Designing a nanobody against a Flavobacteriales DUF1330 protein

How can one binder satisfy both charged and oily side chains on a single surface? That is the problem posed by this site on the DUF1330 domain-containing protein from a Flavobacteriales bacterium. Glutamates and an arginine on its helical part need water or polar partners, while nearby valines and aromatic rings suit nonpolar cover.

Target sequence: MKAFGIFDVLSIHDEEGMARYREQVVPVVERFGGRYVAVGGPLEPVEGAERPTFPVIIEFPDMDCARAWYGSAEYAELKDLRHRSAHTQAYFLQAII

Starting nanobody (VHH) sequence: QVQLVESGGGLVRTGGSLRLSCAASGSGLEIAQMKWYRQAPGLQREWIATIDVEGTVTYASSVEGRFTGSRENEETVYLYLNNLEPEDTAVYYCEVLVLGSFRGYWGQGTQVTVSS

Modelled complex:
């Protein structure tokens, strides 16, 4: 069953760091079977007071692929770069199909 | 695919002004943000400004008050460089973030040279 990496980029304090992250991360995600399926929107709020700031959704073939990517040596330096450059929140979500 | 062209660079004296432009084109293109950067010889690339879809501009502190960004339309933005100093000498780049792609798109840059 598919899995989703659900990220929200809440703020960026090092814009150049995030530019470098964007330049390098997509091939790394793809090596673990990941595919970007939503980036920032369009976002249409429909109810509730809380909403994502800049949502990013990555689809993986399964939860094991998502975990393997996130914990991989290949992603480690990019993960650190993102953490130093931006405030983000993230979780993995198991699809039912 | 996205094609991106910066223009408007040139040689100008200290205290002078230039207008840079960044034009993006492509089939089915929906632009989320356009961002300006610069890179001087031997230095790291520096973020200058972000122009969002509504035309709101955020600036780096190094250029605030001297540089003004604006959005002409969904595909074209300007960066007005005023009161230029030799330290502003750099290649100026535009990055375009489009909806549906995490990858940013870059032009080849336009050279700004400020003579004393």
């Amino acid at each position: 069953m598919k899995a989703f990496g659900i990220f929200d980029v809440l703020s960026i304090h090092d814009e150049e760091g995030m530019a470098r992250y964007r330049e390098q991360v997509v091939p790394v995600v793809e090596r673990f079977g990941g595919r970007y399926v939503a980036v920032g929107g369009p976002l249409e709020p429909v109810e509730g007071a809380e909403r994502p700031t800049f949502p990013v959704i990555i689809e993986f073939p399964d939860m094991d692929c998502a975990r393997a990517w996130y914990g991989s040596a290949e992603y480690a330096e990019l993960k650190d770069l993102r953490h130093r450059s931006a405030h983000t929140q993230a979780y993995f979500l198991q699809a039912i199909i | 695919q996205v094609q991106l062209v910066e223009s408007g660079g040139g040689l100008v004296r200290t205290g002078g002004s230039l207008r840079l432009s960044c034009a993006a084109s492509g089939s089915g293109l929906e632009i989320a943000q356009m961002k300006w950067y610069r890179q001087a010889p031997g230095l790291q690339r520096e973020w200058i400004a972000t122009i969002d879809v509504e035309g709101t501009v955020t600036y780096a502190s190094s250029v605030e008050g001297r540089f003004t960004g604006s959005r002409e339309n969904e595909e074209t933005v300007y960066l007005y460089l005023n009161n230029l100093e030799p330290e502003d000498t750099a290649v100026y780049y535009c990055e375009v973030l489009v909806l549906g792609s995490f990858r940013g798109y870059w032009g080849q840059g336009t050279q700004v040279t400020v003579s004393s």

Every structure and binding effect described here is computed, and none is measured in a laboratory. Residues are numbered sequentially along each chain, not by an antibody scheme.

At the start, the binder's K35 in CDR1 forms a salt bridge with target E15, and its framework R45 pairs with target E16 and E23. In the binder's CDR3 loop, E95 and L97 meet target R22, while F102 lies against both helix and strand residues. Every swap below is in the binder, and each mutant is built on and compared with the working design, the best one so far.

1. Q: What does V98L+G100T do in CDR3? A: The mutant is predicted to bind more tightly and becomes the working design. Position 98 has no steady target contact before or after, and T100 gives up the glycine's faint touch on target V39. Threonine may stiffen the loop, but the contacts do not explain the gain.

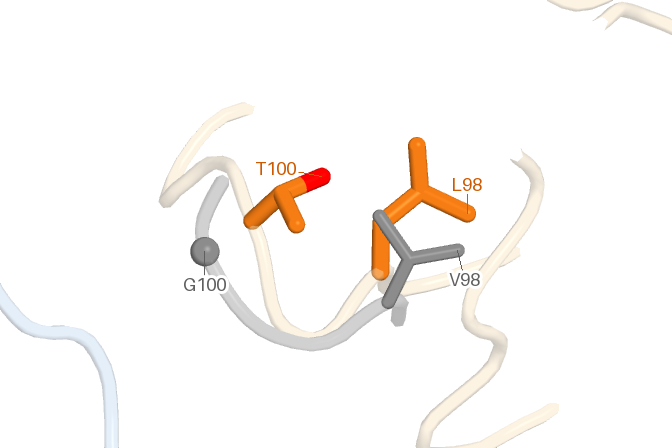
V98L+G100T, with old side chains gray and new ones orange; target residues, blue in close-ups, are too distant to be drawn here. Dashes in these pictures mark polar contacts in a single prediction; the description keeps to bonds found in a majority of the models.

2. Q: How does the CDR3 pair L97Q+R103F fare? A: It is computed to be strongly unfavorable and is dropped. Q97 still rests against target R22, as leucine does. F103 trades the arginine's glancing contact with target R22 and V26 for packing against E23. A polar amide at 97, or an uncharged ring beside a glutamate, could account for the cost.

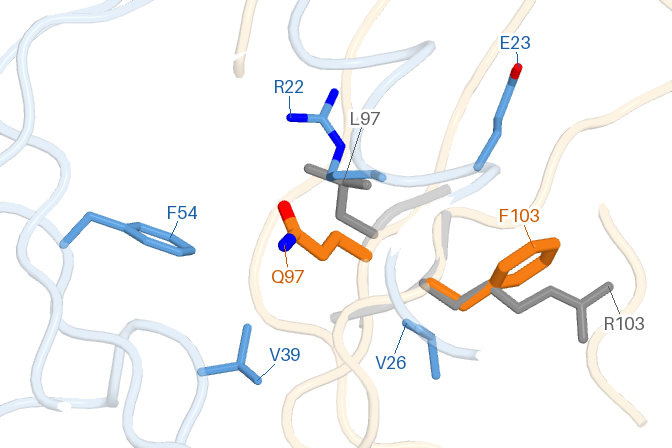
L97Q+R103F with target R22, E23, V26, V39 and F54.

3. Q: What follows from L97D+S101A? A: Predicted binding is much weaker, so the working design stands. Before the swaps, L97 lies against target R22 and S101, also in CDR3, grazes target V39. Afterward, the binder cannot be placed reliably. Aspartate might seem a natural partner for arginine, but position 97 may need nonpolar bulk more than an opposite charge.

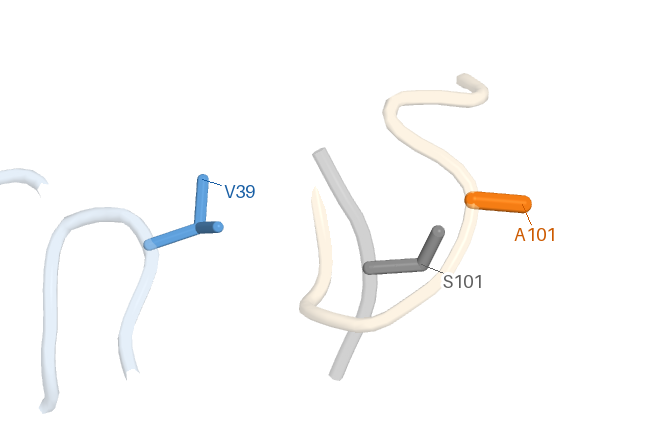
S101A beside target V39.

4. Q: What is the effect of L97G+F102S? A: The mutant is predicted to bind far more weakly and is set aside. Glycine removes the side chain that leans on target R22. Serine removes the ring that meets target Y21, R22, V25, V26, Y36, V39 and V56. No dependable binding arrangement emerges, plausibly because so much nonpolar surface is gone.

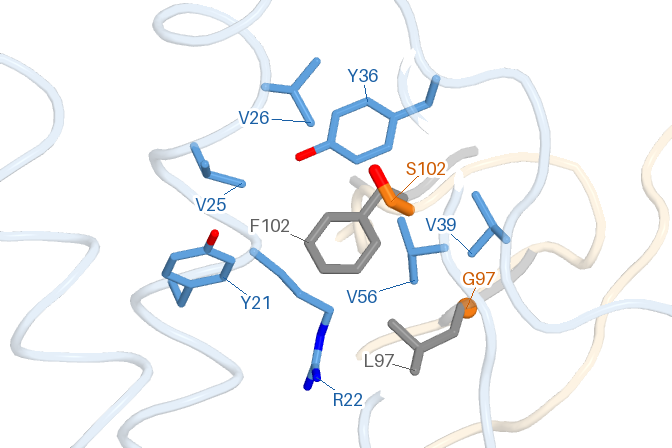
L97G+F102S laid onto the earlier design's pose, with target Y21, R22, Y36 and V39.

5. Q: How does E95M+R103H compare? A: This pair is computed to be highly unfavorable and is not kept. Methionine cannot reproduce E95's salt bridge with target R22, whereas R103 only brushes target R22 and V26. The missing charge pair is the likelier cause, although the swaps come together and the mutant's placement is uncertain.

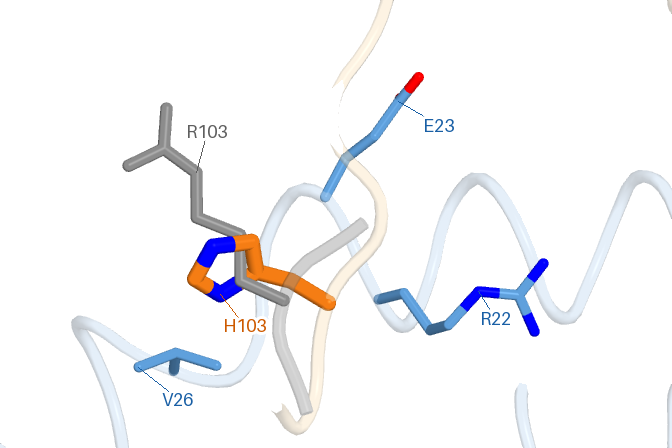
R103H overlaid on the earlier pose, near target R22, E23 and V26.

6. Q: What happens with L97H+S101N? A: Much weaker binding is predicted, and neither swap stays. A polar ring replaces the leucine against target R22, and an amide replaces the serine near target V39. The modelled complex is too uncertain to show new contacts, but the result fits a preference for an aliphatic side chain at 97.

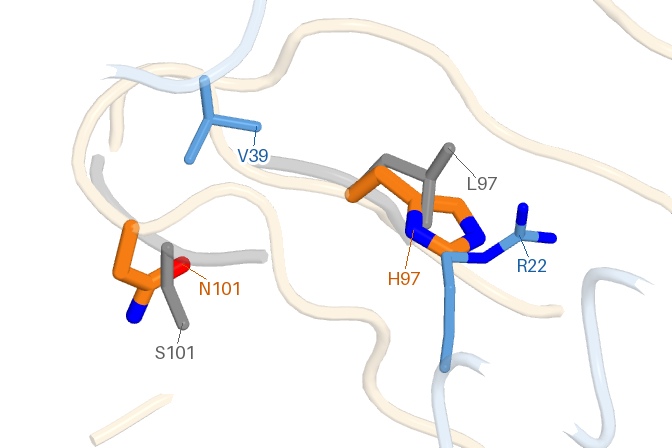
L97H+S101N overlaid on the earlier pose, with target R22 and V39.

7. Q: What does L99R+F102Y do in CDR3? A: It is computed to be favorable, and both swaps join the working design. Where L99 skims target V39 and G41, R99 lies against P42 in a target loop. Y102 keeps the contacts with target Y21, R22, Y36, V39 and V56, adding M18 while leaving V25 and V26. Binder Q33 and L97 now reach target F54, and L97 also meets target V39. Broader packing may explain the gain, though neither swap is tested alone.

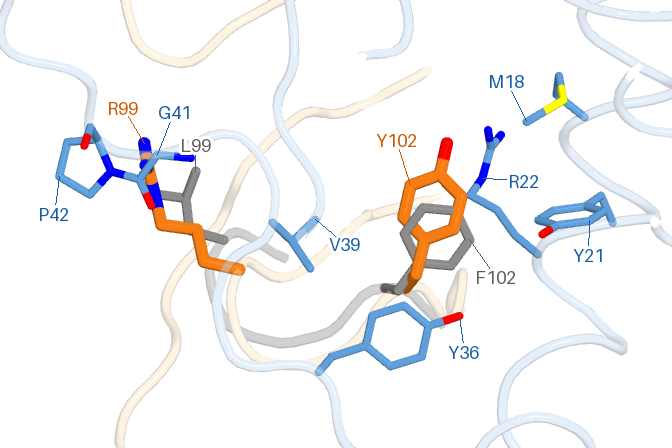
L99R+F102Y among target M18, Y21, R22, Y36, V39, G41 and P42.

8. Q: What if R99M+T100R moves the arginine one place along? A: The mutant is predicted to bind more weakly and is discarded. M99 keeps the contact with target P42 and adds a backbone hydrogen bond to target V39. R100, like threonine, only grazes target Y36. Meanwhile, binder L97 loses its packing against target V39 and F54, which may outweigh the new bond.

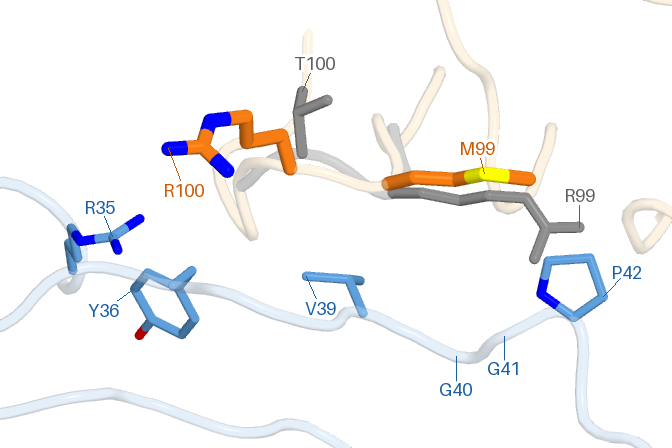
R99M+T100R with target Y36, V39, G41 and P42.

9. Q: How does L97A+Y102W, shrinking one side chain and enlarging another, turn out? A: It is computed to be strongly unfavorable, so L97 and Y102 remain. W102 retains the tyrosine's partners and adds target V9 and F54, while binder G104 gains a backbone hydrogen bond to target R22. However, A97 scarcely reaches R22 and loses target V39 and F54. The added contacts may fail to repay that loss, or the larger ring may itself fit poorly.

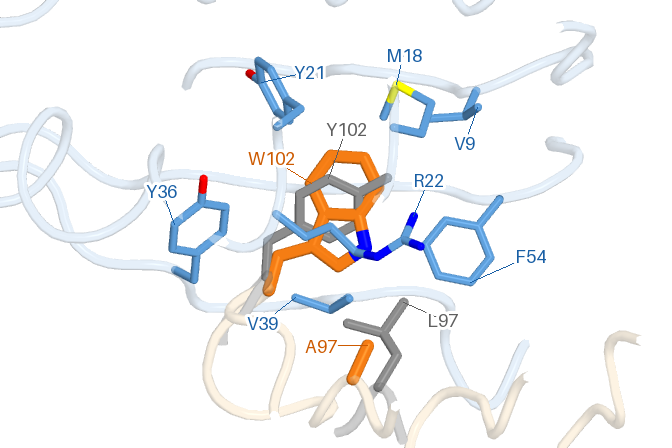
L97A+Y102W with target V9, M18, Y21, R22, Y36, V39 and F54.

10. Q: What comes of L98V+Y102D? A: Predicted binding is far weaker, and the working design is unchanged. L98 makes only slight contact with target V39, whereas Y102 spans the patch that includes target M18, Y21, Y36 and V56. The mutant has no trustworthy pose. Since valine at 98 is tolerated in the starting design, suspicion falls on putting a short, charged aspartate in largely nonpolar surroundings.

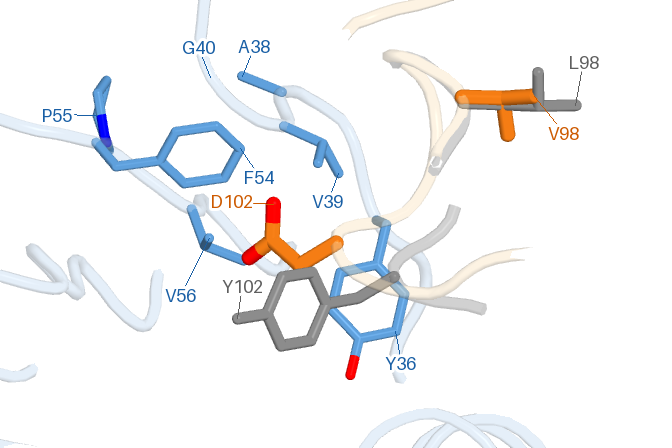
L98V+Y102D laid onto the earlier pose, with target Y36, V39, F54 and V56.

11. Q: What about K35L+Y102N, spanning CDR1 and CDR3? A: This mutant is predicted to bind much more weakly and is dropped. Leucine removes a positive charge close to target R22, but also the salt bridge with target E15. Asparagine lacks the broad ring that tyrosine sets against the helix and strands. Either loss could matter, and no reliable complex emerges.

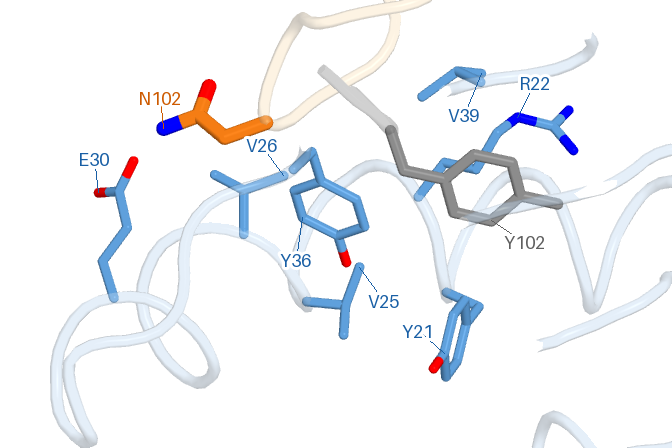
Y102N overlaid on the earlier pose, with target Y21, R22, Y36 and V39.

12. Q: What is the effect of L97I+S101I? A: Tighter binding is predicted, and this becomes the working design. I97 stays against target R22 but gives up V39 and F54. I101 turns the serine's light touches on target V26 and Y36 into packing. Binder Y102 also picks up target F54, and binder R103 settles against target V26. Covering V26 and Y36 with a branched nonpolar side chain plausibly helps, although the swaps' shares are unknown.

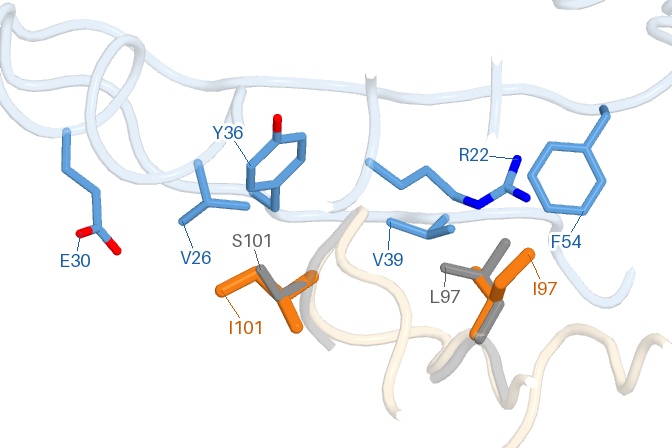
L97I+S101I with target R22, V26, E30, Y36, V39 and F54.

13. Q: How does L98F+Y102S fare? A: The pair is computed to be very unfavorable and is left behind. It adds a ring at 98, where leucine hardly meets target V39, and removes the ring that covers target M18, Y21, F54 and their neighbors. The binder's position becomes uncertain, suggesting that an aromatic residue at 98 cannot stand in for one at 102.

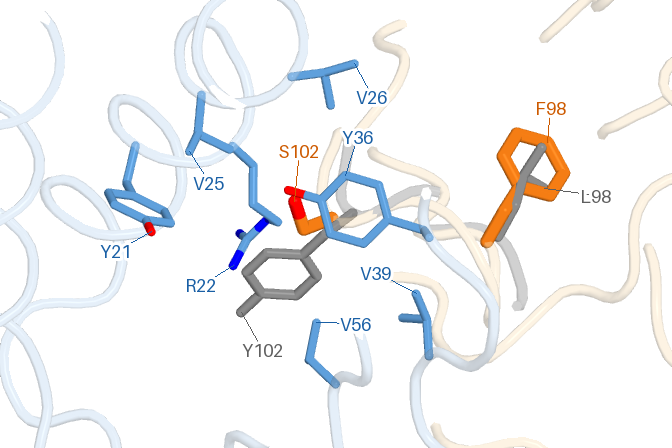
L98F+Y102S laid onto the earlier pose, with target Y21, R22, Y36, V39 and V56.

14. Q: What does E95Q+G104N do in CDR3? A: It is predicted to weaken binding greatly, so neither swap is kept. Glutamine preserves the glutamate's shape but lacks the charge that pairs with target R22. Asparagine adds bulk where glycine just touches that same arginine. Lost attraction or crowding could be responsible, but there is no dependable pose to tell them apart.

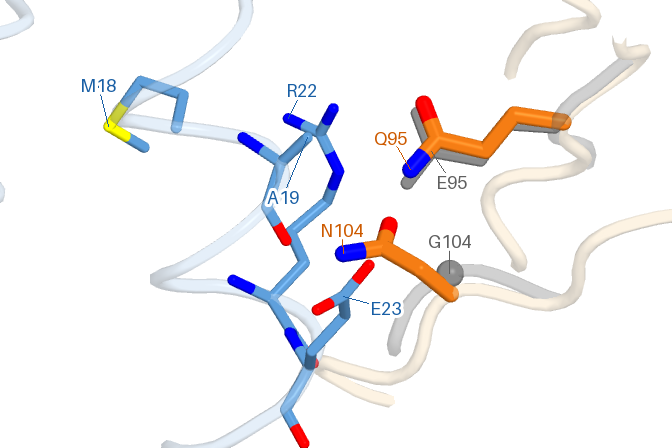
E95Q+G104N overlaid on the earlier pose, with target M18, A19, R22 and E23.

15. Q: What happens with I97L+Y102D? A: The mutant is predicted to bind far more weakly, and the working design stands. Its contacts cannot be assigned with confidence. Leucine at 97 sits against target R22 in earlier working designs, just as isoleucine does. The more probable cause is therefore exchanging the ring at 102 for a charge beside target Y21, Y36 and V56.

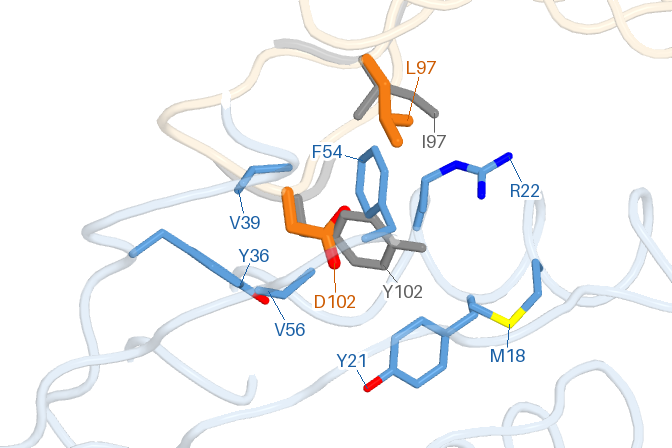
I97L+Y102D laid onto the earlier pose, with target M18, Y21, R22, Y36 and V56.

16. Q: How does R99Q+R103W compare? A: It is computed to be unfavorable, and both arginines stay. In the working design, R99 lies against target G41 and P42 and hydrogen-bonds to the backbones of V39 and G41. Q99 keeps the V39 bond and G41 packing but loses the rest. W103 retains contact with target V26 and adds E23, while binder framework residue W106 loses its hydrogen bond to E23. The lost bonds may outweigh the extra packing.

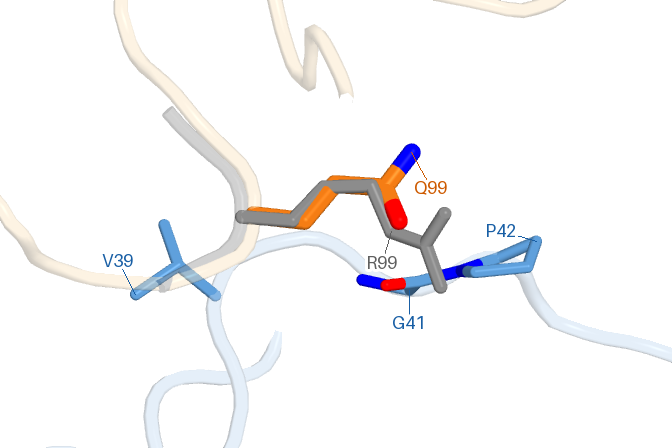
R99Q with target V39, G41 and P42.

17. Q: What follows from R99L+I101S? A: Much weaker binding is predicted, and the mutant is set aside. L99 still rests on target G41 and P42 but lacks the hydrogen bonds to the target backbone. S101 gives up target V26 and Y36 and merely brushes V39. Binder Y102 also loses target M18 and F54, suggesting that its loop neighbors help to seat the ring.

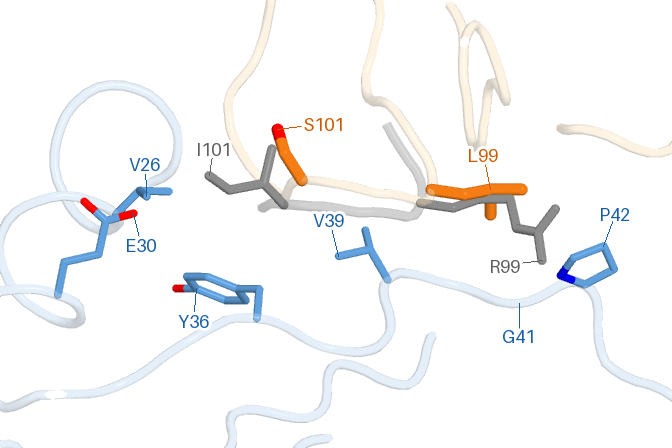
R99L+I101S with target V26, E30, Y36, V39, G41 and P42.

The best design overall is mutant 12, which carries L97I+V98L+L99R+G100T+S101I+F102Y, all in CDR3. It is predicted to bind much more tightly than the starting nanobody, and its interface is modelled with confidence.

Final sequence: QVQLVESGGGLVRTGGSLRLSCAASGSGLEIAQMKWYRQAPGLQREWIATIDVEGTVTYASSVEGRFTGSRENEETVYLYLNNLEPEDTAVYYCEVILRTIYRGYWGQGTQVTVSS

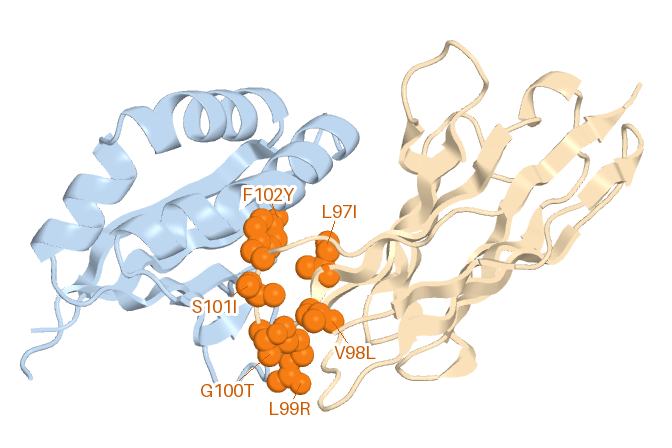
The whole final complex, with the target pale blue, the binder pale orange and side chains that differ from the start as orange spheres.

For this target, the predictions favor an aromatic ring at binder position 102, with tyrosine covering target M18, Y21, R22, Y36, V39, F54 and V56. Around target R22, they favor a negative charge at binder position 95 and leucine or isoleucine at 97. They also favor binder I101 against target V26 and Y36, and binder R99 bonding to the target backbone at V39 and G41. Binder L98 and T100 are carried along without a clear contact role.

The rest of the modelled interface retains binder K35 and R45 paired with the target's glutamates, binder Y37 and W106 hydrogen-bonded to target R22 and E23 respectively, and binder R103 against target V26.

The predictions argue against small polar or acidic residues at 102, small or polar residues at 97, and removing the charge at 95. Extra contacts from tryptophan at 102 or 103 bring no predicted gain in the combinations tried. Because every mutant pairs two swaps, each preference for a single position remains an inference.